# Mutating a minibinder against Staphylococcus aureus Rex

The target is Rex, a redox-sensing transcriptional repressor from Staphylococcus aureus. Its binding site is largely helical, with exposed leucines and aromatic side chains among polar and charged ones.

Target sequence: MSDQVKIPRATLKRLPLYYRFVSSLKSKGIDRVNSKAISDALQIDSATIRRDFSYFGELGKKGYGYNIDSLLDFFKSELSESDMIKIAIVGVGNLGKALLTYNFSIHDDMTITEAFDVKEDVIGQKIGNVIVKDNDELITTLKKEEIDVVILTTPERVAQKVADELVQAGVKGILNFTPGRINTPSDVQVHQIDLGIELQSLLFFMKNYSE

Starting binder: SKRKKEMKKEFERREPIYMIAAINFASQNGMSDDIINVAKEMIKNKDYSVKKVDKAIKLVEKEPESKEAKLLKKYFKAFKKMKELLA

In silico complex, binder last:
């Protein structure tokens, strides 16, 4: 295949959407998908999906849709750090430092690129690949870097105030590690991390594995 | 089987998430830094072995009795059981 057949930018911009959807199918134990299923799920015209996938080569088996493992391998090879979903963290205590130090992705397409705190002994430190900024730069930095997802690990007493600032900055998703609930407009998704919920996830996993 | 192989891969992908939740819970409830540090070491070294999880359980057993300590112990025991099933 020649370099003349480059993947169009519009197609590359849709790669994270394809990756996320196909990953969800794999987690459900599905091993093949056709363009109609993708079209219905992502609200992308079937002709567009067929054209996009033609640039990915012959990833599926002839006569019957696309192999999900093959698609995922291709998507991973084509995603770059500039296409990664950027995540910020607010609060650089024990959990924040652990996340920054390892900067591991819960998903292959996400990385932590910004960190914020109010404590002078933490501001300016490089932890992992990130230099911790003062919270007074929070709204400006989130807007400039177009960060839509934030990990919230502040003390509970300030969690709602920070959440309000995240909403003002245009954040669409908050992963709340604080013990309290936070209130946000309906268009901001908040996911509460709770040990009890994770325990139920473990128990459910064990049941399904043993069957 | 193919299903069990895929489930094992998915669980292993989630191992750091389960330990992050444990670190967060221990920190929120003022539990020993030793518990937090064992979980951090598991993530750092990618070592989620039964031996490491047993160390975490023993450290939680040193905490004063509370519903929070009981929950965290139950949590680590469930994680350990899953690791044993995957072995």
């Amino acid at each position: 295949m020649s370099d003349q057949v480059k993947i169009p930018r519009a197609t590359l911009k849709r790669l994270p959407l394809y990756y996320r959807f196909v990953s969800s199918l794999k987690s459900k134990g599905i091993d093949r998908v056709n363009s109609k299923a993708i079209s219905d799920a992502l609200q992308i015209d079937s002709a567009t999906i067929r054209r996009d996938f033609s640039y990915f080569g012959e990833l599926g088996k002839k006569g019957y849709g696309y192999n999900i493992d093959s698609l995922l391998d291709f998507f991973k090879s084509e995603l770059s750090e500039s296409d990664m979903i950027k995540i910020a963290i607010v609060g650089v205590g024990n959990l924040g430092k652990a996340l920054l130090t390892y900067n591991f992705s819960i998903h292959d397409d996400m990385t932590i690129t910004e960190a914020f705190d109010v404590k002078e002994d933490v501001i300016g430190q490089k932890i992992g690949n990130v230099i911790v900024k003062d919270n007074d730069e929070l709204i400006t930095t989130l807007k400039k870097e177009e960060i839509d997802v934030v990990i919230l690990t502040t003390p509970e007493r300030v969690a709602q105030k920070v959440a309000d600032e995240l909403v003002q900055a245009g954040v669409k998703g908050i992963l709340n590690f604080t013990p309290g609930r936070i209130n946000t407009p309906s268009d901001v998704q908040v996911h509460q991390i709770d040990l009890g919920i994770e325990l139920q996830s473990l128990l459910f996993f064990m049941k399904n594995y043993s069957e | 089987s193919k299903r069990k192989k895929e489930m094992k891969k998915e669980f292993e992908r989630r191992e750091p998430i389960y330990m992050i939740a444990a670190i967060n819970f221990a920190s929120q409830n003022g539990m020993s830094d030793d518990i937090i540090n064992v979980a951090k070491e598991m993530i750092k070294n990618k070592d989620y072995s039964v031996k490491k999880v047993d160390k975490a359980i023993k450290l939680v057993e040193k905490e004063p009795e509370s519903k929070e300590a009981k929950l965290l112990k139950k949590y680590f025991k469930a994680f350990k059981k899953m690791k044993e099933l995957l072995a």

All structures here are predicted, and every binding outcome is computed from them rather than measured. Each variant is compared with the parent, the best design so far. Mutations are always in the binder, which has 87 residues, so any higher residue number belongs to the target.

## Helix 1 and the surrounding positions

The variant with Tyr18 to Phe, Asn24 to His, Ser27 to Asp and Lys46 to Asn shows better predicted binding and becomes the parent. In helix 1, Phe18 gives up a hydrogen bond to target Ser201 but still rests against Glu198 and Leu202. His24 trades a bond to the Phe177 backbone for packing on Leu195, while Asp27 hydrogen-bonds to Asn94, which serine only grazes. Loop residue 46 makes no lasting contact. The pose also shifts, and no single mutation can take the credit.

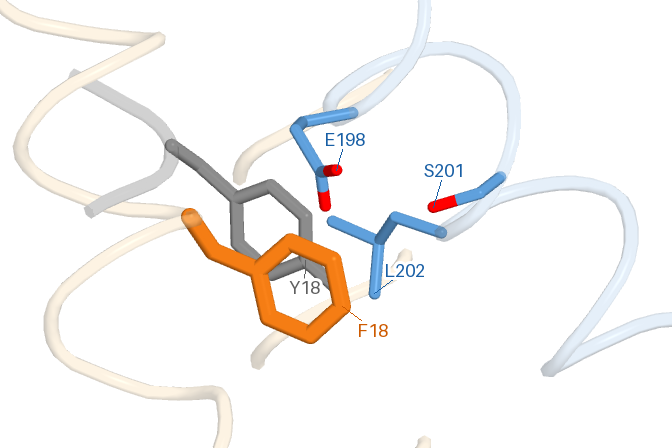
Tyr18 to Phe, with the old side chain gray, the new one orange, and target Glu198, Ser201 and Leu202 blue. Each close-up shows one of several predicted models, with close polar atoms joined by dashes; the discussion ignores those that don't recur across predictions.

Mutating Met7 to Asn, His24 to Phe, Ile36 to Gln and Leu85 to Ile makes predicted binding far worse. The variant cannot be placed reliably, so its contacts are unknown. In the parent, Met7 lies against target Phe205 and Tyr209, an aromatic surface that a short, polar asparagine may cover poorly.

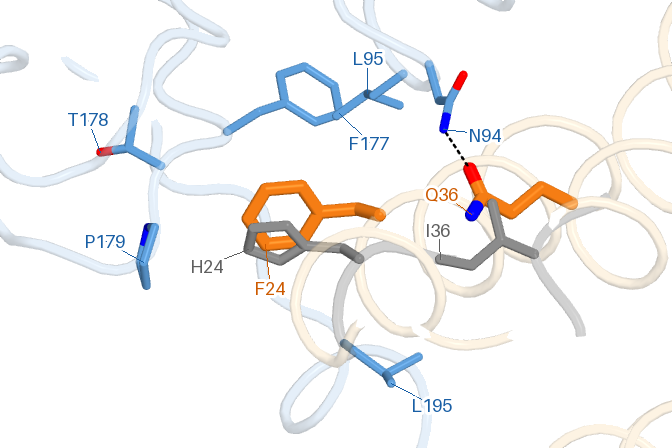
His24 to Phe and Ile36 to Gln, with target Asn94, Leu95, Phe177 and Leu195.

Combining Phe18 to Tyr, Glu65 to Lys and Ala87 to Gln is predicted to be a slight improvement, and all three carry forward. Tyr18 touches the same target residues as phenylalanine, without recovering the Ser201 bond. Neither loop position, 65 or 87, engages Rex, so the contacts leave the gain unexplained.

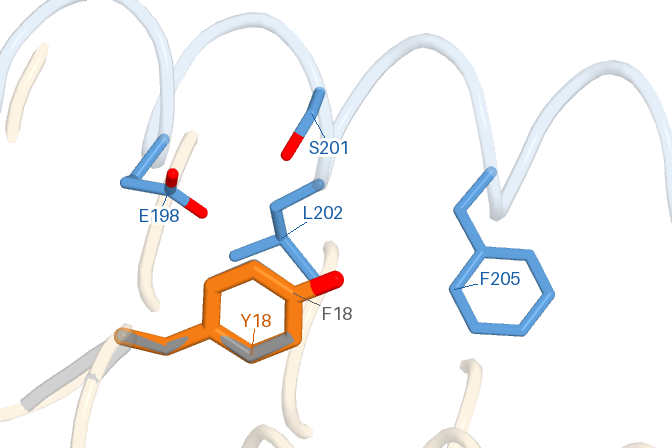
Phe18 to Tyr beside target Glu198, Ser201, Leu202 and Phe205.

## Helices 2 and 4 alongside helix 1

Changing Tyr18 to Arg, Ala21 to Val, Lys40 to His and Ala78 to Ile greatly weakens predicted affinity. His40 in helix 2 bonds to target Thr101 instead of Asn94, and Ile78 in helix 4 reaches Leu202 and Leu203. Helix 1, however, loses packing on Glu198 from positions 17 and 18, and on Leu199 from 21 and 25. Branched replacements for the two alanines may hinder a close fit.

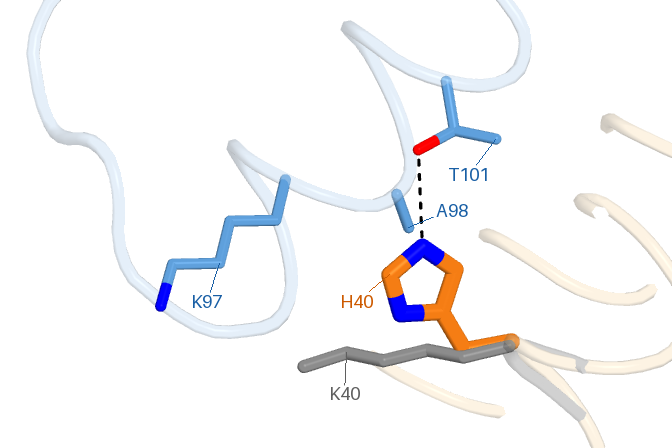
Lys40 to His near target Lys97, Ala98 and Thr101, with the old binder overlaid on the new pose.

Under Met7 to Val, Ala78 to Glu, Leu85 to Arg and Leu86 to Val, modelled binding is severely impaired. The shorter valines largely let go of target Tyr209, and Glu78 puts a charge beside Leu203. The pose shifts, and binder Phe11 leaves Leu202 and Phe205. New hydrogen bonds from Arg85 to Ser210 apparently cannot replace this hydrophobic packing.

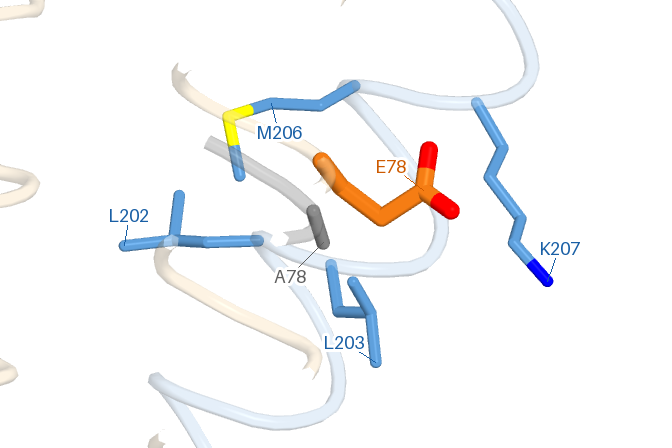
Ala78 to Glu with target Leu202, Leu203, Met206 and Lys207.

The variant with Tyr18 to Phe, Lys40 to Leu, Lys51 to Glu and Leu85 to Lys shows better computed binding and is the new parent. Leu40 exchanges lysine's bond to target Asn94 for a nonpolar contact with Ala98, a plausible contributor. Phe18 keeps its partners, and Lys85 still lies on Tyr209, presumably through its aliphatic stem. Glu51 in helix 3 has no steady partner, while binder Glu10 gains contact with Phe205.

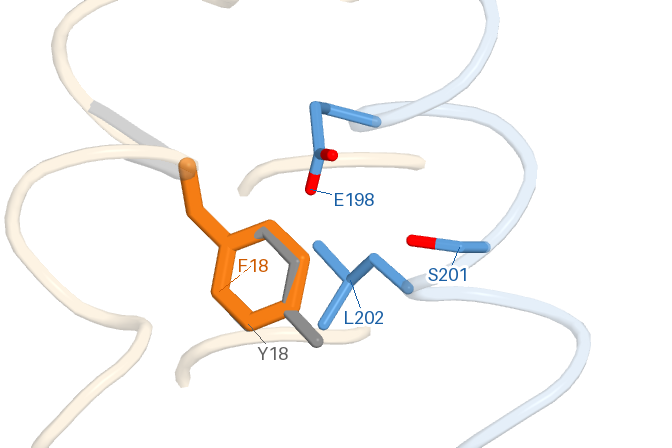
Tyr18 to Phe near target Glu198, Ser201 and Leu202, with the old binder overlaid on the new pose.

## Around target Ala98 and Glu198

Mutating Arg14 to Leu, Ile20 to Phe, His24 to Gln and Tyr75 to Phe makes expected binding much worse. Leucine cannot form arginine's salt bridge to target Glu198 or its hydrogen bond to Ser201, and Gln24 loses Leu95. Both new phenylalanines touch more of the target, which seems not to compensate.

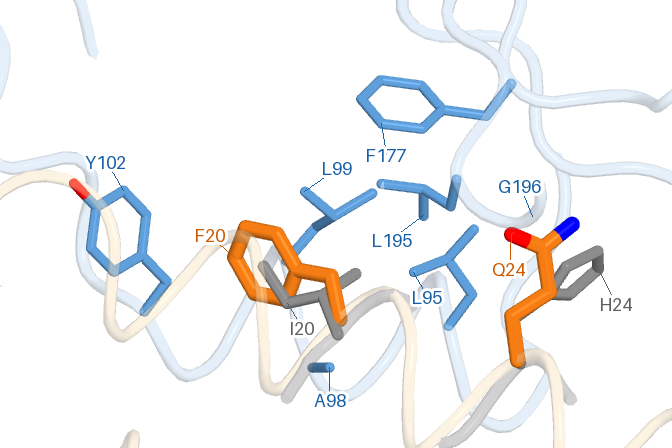
Ile20 to Phe and His24 to Gln with target Leu95, Ala98, Leu99, Tyr102 and Leu195.

Together, Arg3 to Lys, Asp27 to Ser, Leu40 to Phe and Lys52 to Asn are a predicted wash, so the parent stays. Ser27 keeps the bond to target Asn94, suggesting that it needs no charge. Phe40 spreads onto Asn94 and Lys97, while binder Met7, Glu10 and Phe11 lose Phe205. Positions 3 and 52 remain outside the interface.

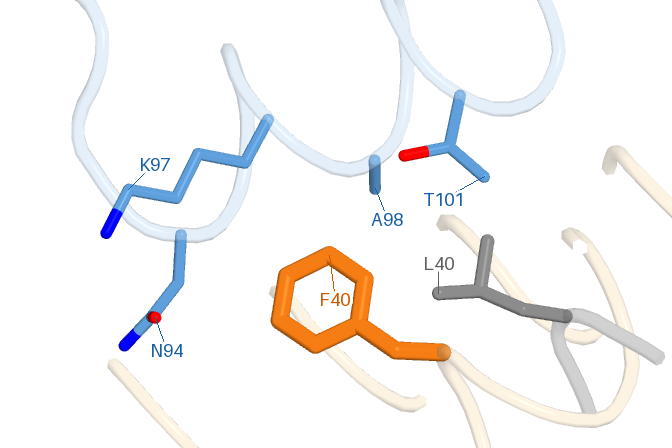
Leu40 to Phe beside target Asn94, Lys97, Ala98 and Thr101.

Changing Phe18 to Tyr, Asp27 to Ser, Phe76 to Leu and Lys85 to Leu leaves computed affinity about as is, and nothing carries forward. Tyr18 retains target Leu202 but not Glu198, Ser27 again bonds to Asn94, and residue 85 moves from Tyr209 to Ser210. Position 76 has no stable contact either way.

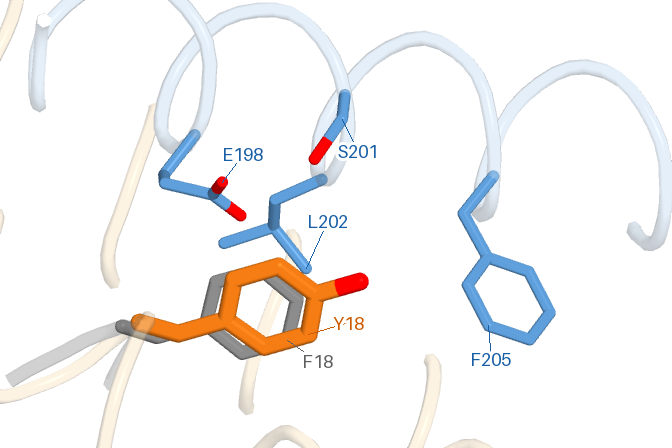
Phe18 to Tyr with target Glu198, Ser201, Leu202 and Phe205.

## The leucine surface and its aromatic edges

With Ile36 to Leu, Ile43 to Leu, Tyr75 to Phe and Met82 to Leu, predicted binding is sharply impaired. Although each swap is conservative, the pose shifts. Residue 43 leaves target Thr101 and Tyr102 for Phe104, Phe75 moves from Leu203 toward Leu195, and Leu82 misses Tyr209. Shape probably matters here as well as hydrophobicity.

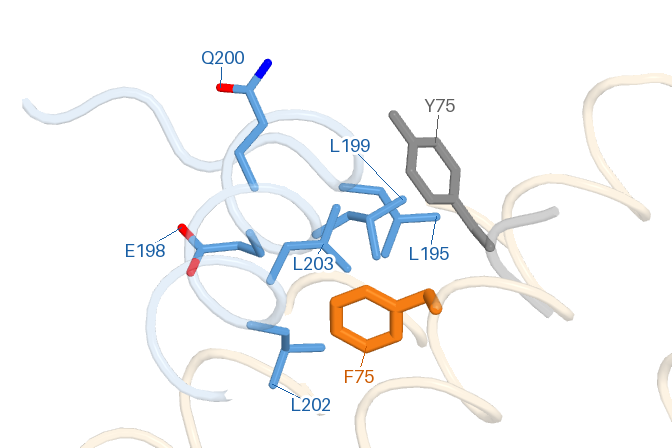
Tyr75 to Phe among target Leu195, Glu198, Leu199, Leu202 and Leu203.

The variant with Ile23 to Thr, His24 to Asn, Asp33 to Asn and Leu40 to Met shows essentially unchanged predicted binding and is not kept. In a shifted pose, Thr23 loses isoleucine's packing on target Asn94 and Ala98. Gains may offset this: Asn24 bonds to the Phe177 and Ile193 backbones, Asn33 bonds to Asn94, and Met40 reaches Leu99 and Tyr102.

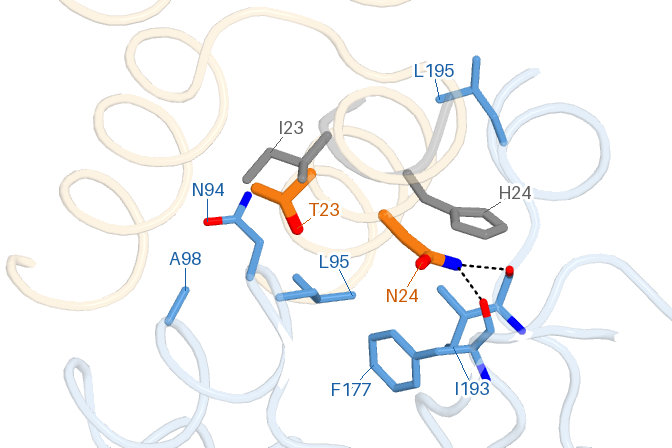
His24 to Asn and Ile23 to Thr with target Asn94, Leu95, Ala98, Phe177 and Ile193.

Mutating Phe11 to Gln, Ile23 to Leu, Asp27 to Ser and Tyr75 to Phe makes modelled binding far worse. Positions 23 and 27 keep their partners, which points toward the other two. Polar Gln11 abandons the target Leu202 and Phe205 patch that the ring covers, and Phe75 exchanges Leu203 for Leu202.

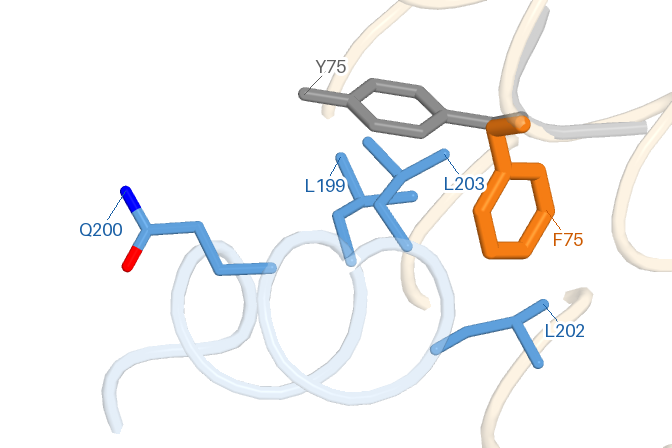
Tyr75 to Phe beside target Leu199, Gln200, Leu202 and Leu203.

## Around target Leu95 and Leu195

Combining Phe11 to Gln, His24 to Gln, Asp33 to Glu and Ile43 to Leu is a predicted setback. Gln24 adds a hydrogen bond to the target Leu195 backbone, and Glu33 adds one to Asn94. Yet Gln11 only brushes Leu202 and Leu43 loses Tyr102, so lost packing may again outweigh new polar bonds.

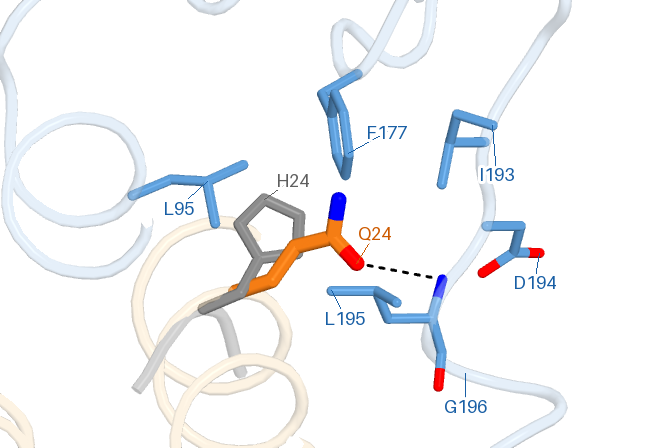
His24 to Gln with target Leu95, Phe177, Ile193 and Leu195.

Changing His24 to Gln, Asp27 to Ser, Asp33 to Glu and Lys85 to Glu weakens computed affinity. All four positions keep their target partners, and only binder Glu10 drops its contact with Phe205. The contacts do little to explain the decline.

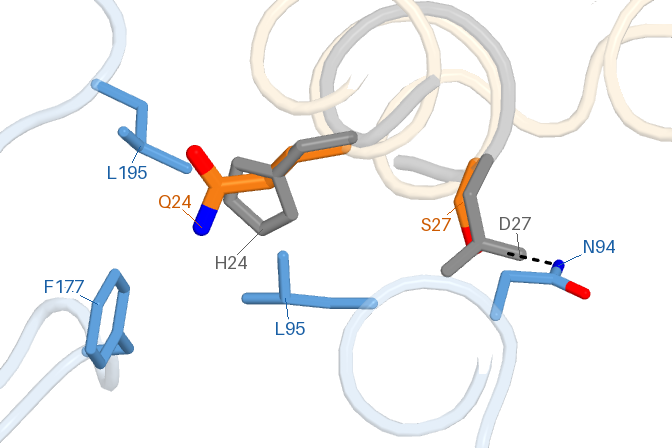
His24 to Gln and Asp27 to Ser near target Asn94, Leu95, Phe177 and Leu195.

Under Ile20 to Phe, His24 to Gln, Ile43 to Leu and Lys58 to Glu, expected binding is impaired. Phe20 extends to target Leu195 while Gln24 loses Leu95, as in their earlier pairing, so the ring may crowd its neighbor one turn away. Leu43 retains only glancing contacts, and residue 58 stays clear of Rex.

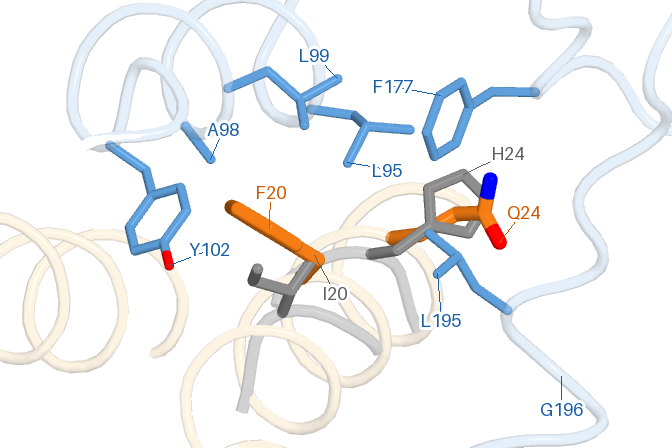
Ile20 to Phe and His24 to Gln beside target Leu95, Leu99, Tyr102 and Leu195.

## The whole interface

The best design is the sixth variant, with a confidently modelled interface and far better predicted binding than the start. It carries Tyr18 to Phe, Asn24 to His, Ser27 to Asp, Lys40 to Leu, Lys46 to Asn, Lys51 to Glu, Glu65 to Lys, Leu85 to Lys and Ala87 to Gln.

Final binder: SKRKKEMKKEFERREPIFMIAAIHFADQNGMSDDIINVALEMIKNNDYSVEKVDKAIKLVEKEPKSKEAKLLKKYFKAFKKMKEKLQ

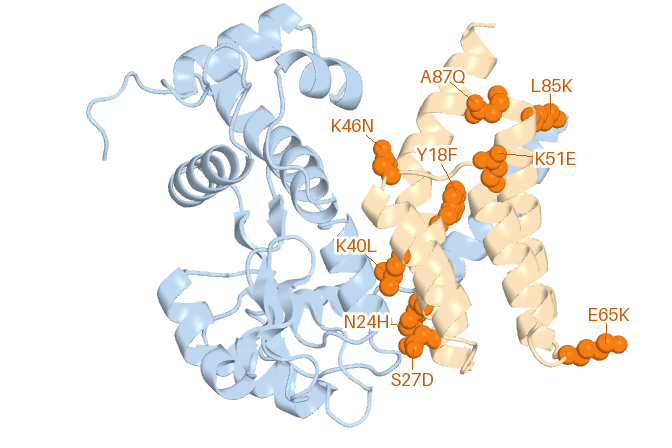
The final complex, with Rex pale blue, the binder pale orange, and side chains that differ from the start as orange spheres.

Because mutations always come in groups, preferences at single positions are inferences. The predictions favor close hydrophobic coverage of two target stretches. Binder Ile20, Leu40 and Ile43 cover the surface from Ala98 to Tyr102, while Met7, Phe11, Phe or Tyr at 18, Tyr75, Met82 and Leu86 cover that from Leu199 to Tyr209. His24 spans target Leu95 and Leu195, with Asn tolerated in a shifted pose. The favored polar anchors are Arg14 against Glu198 and Ser201, and Asp or Ser at 27 against Asn94.

The predictions also favor keeping alanine at 21 and 78, whereas position 40 accepts Leu, Phe or Met. They disfavor combinations that shorten Met7, make position 11 polar or remove Arg14. Even mild-looking swaps deserve caution: Phe20, Gln24, Leu43 and Phe75 each recur only in variants with poorer predicted binding.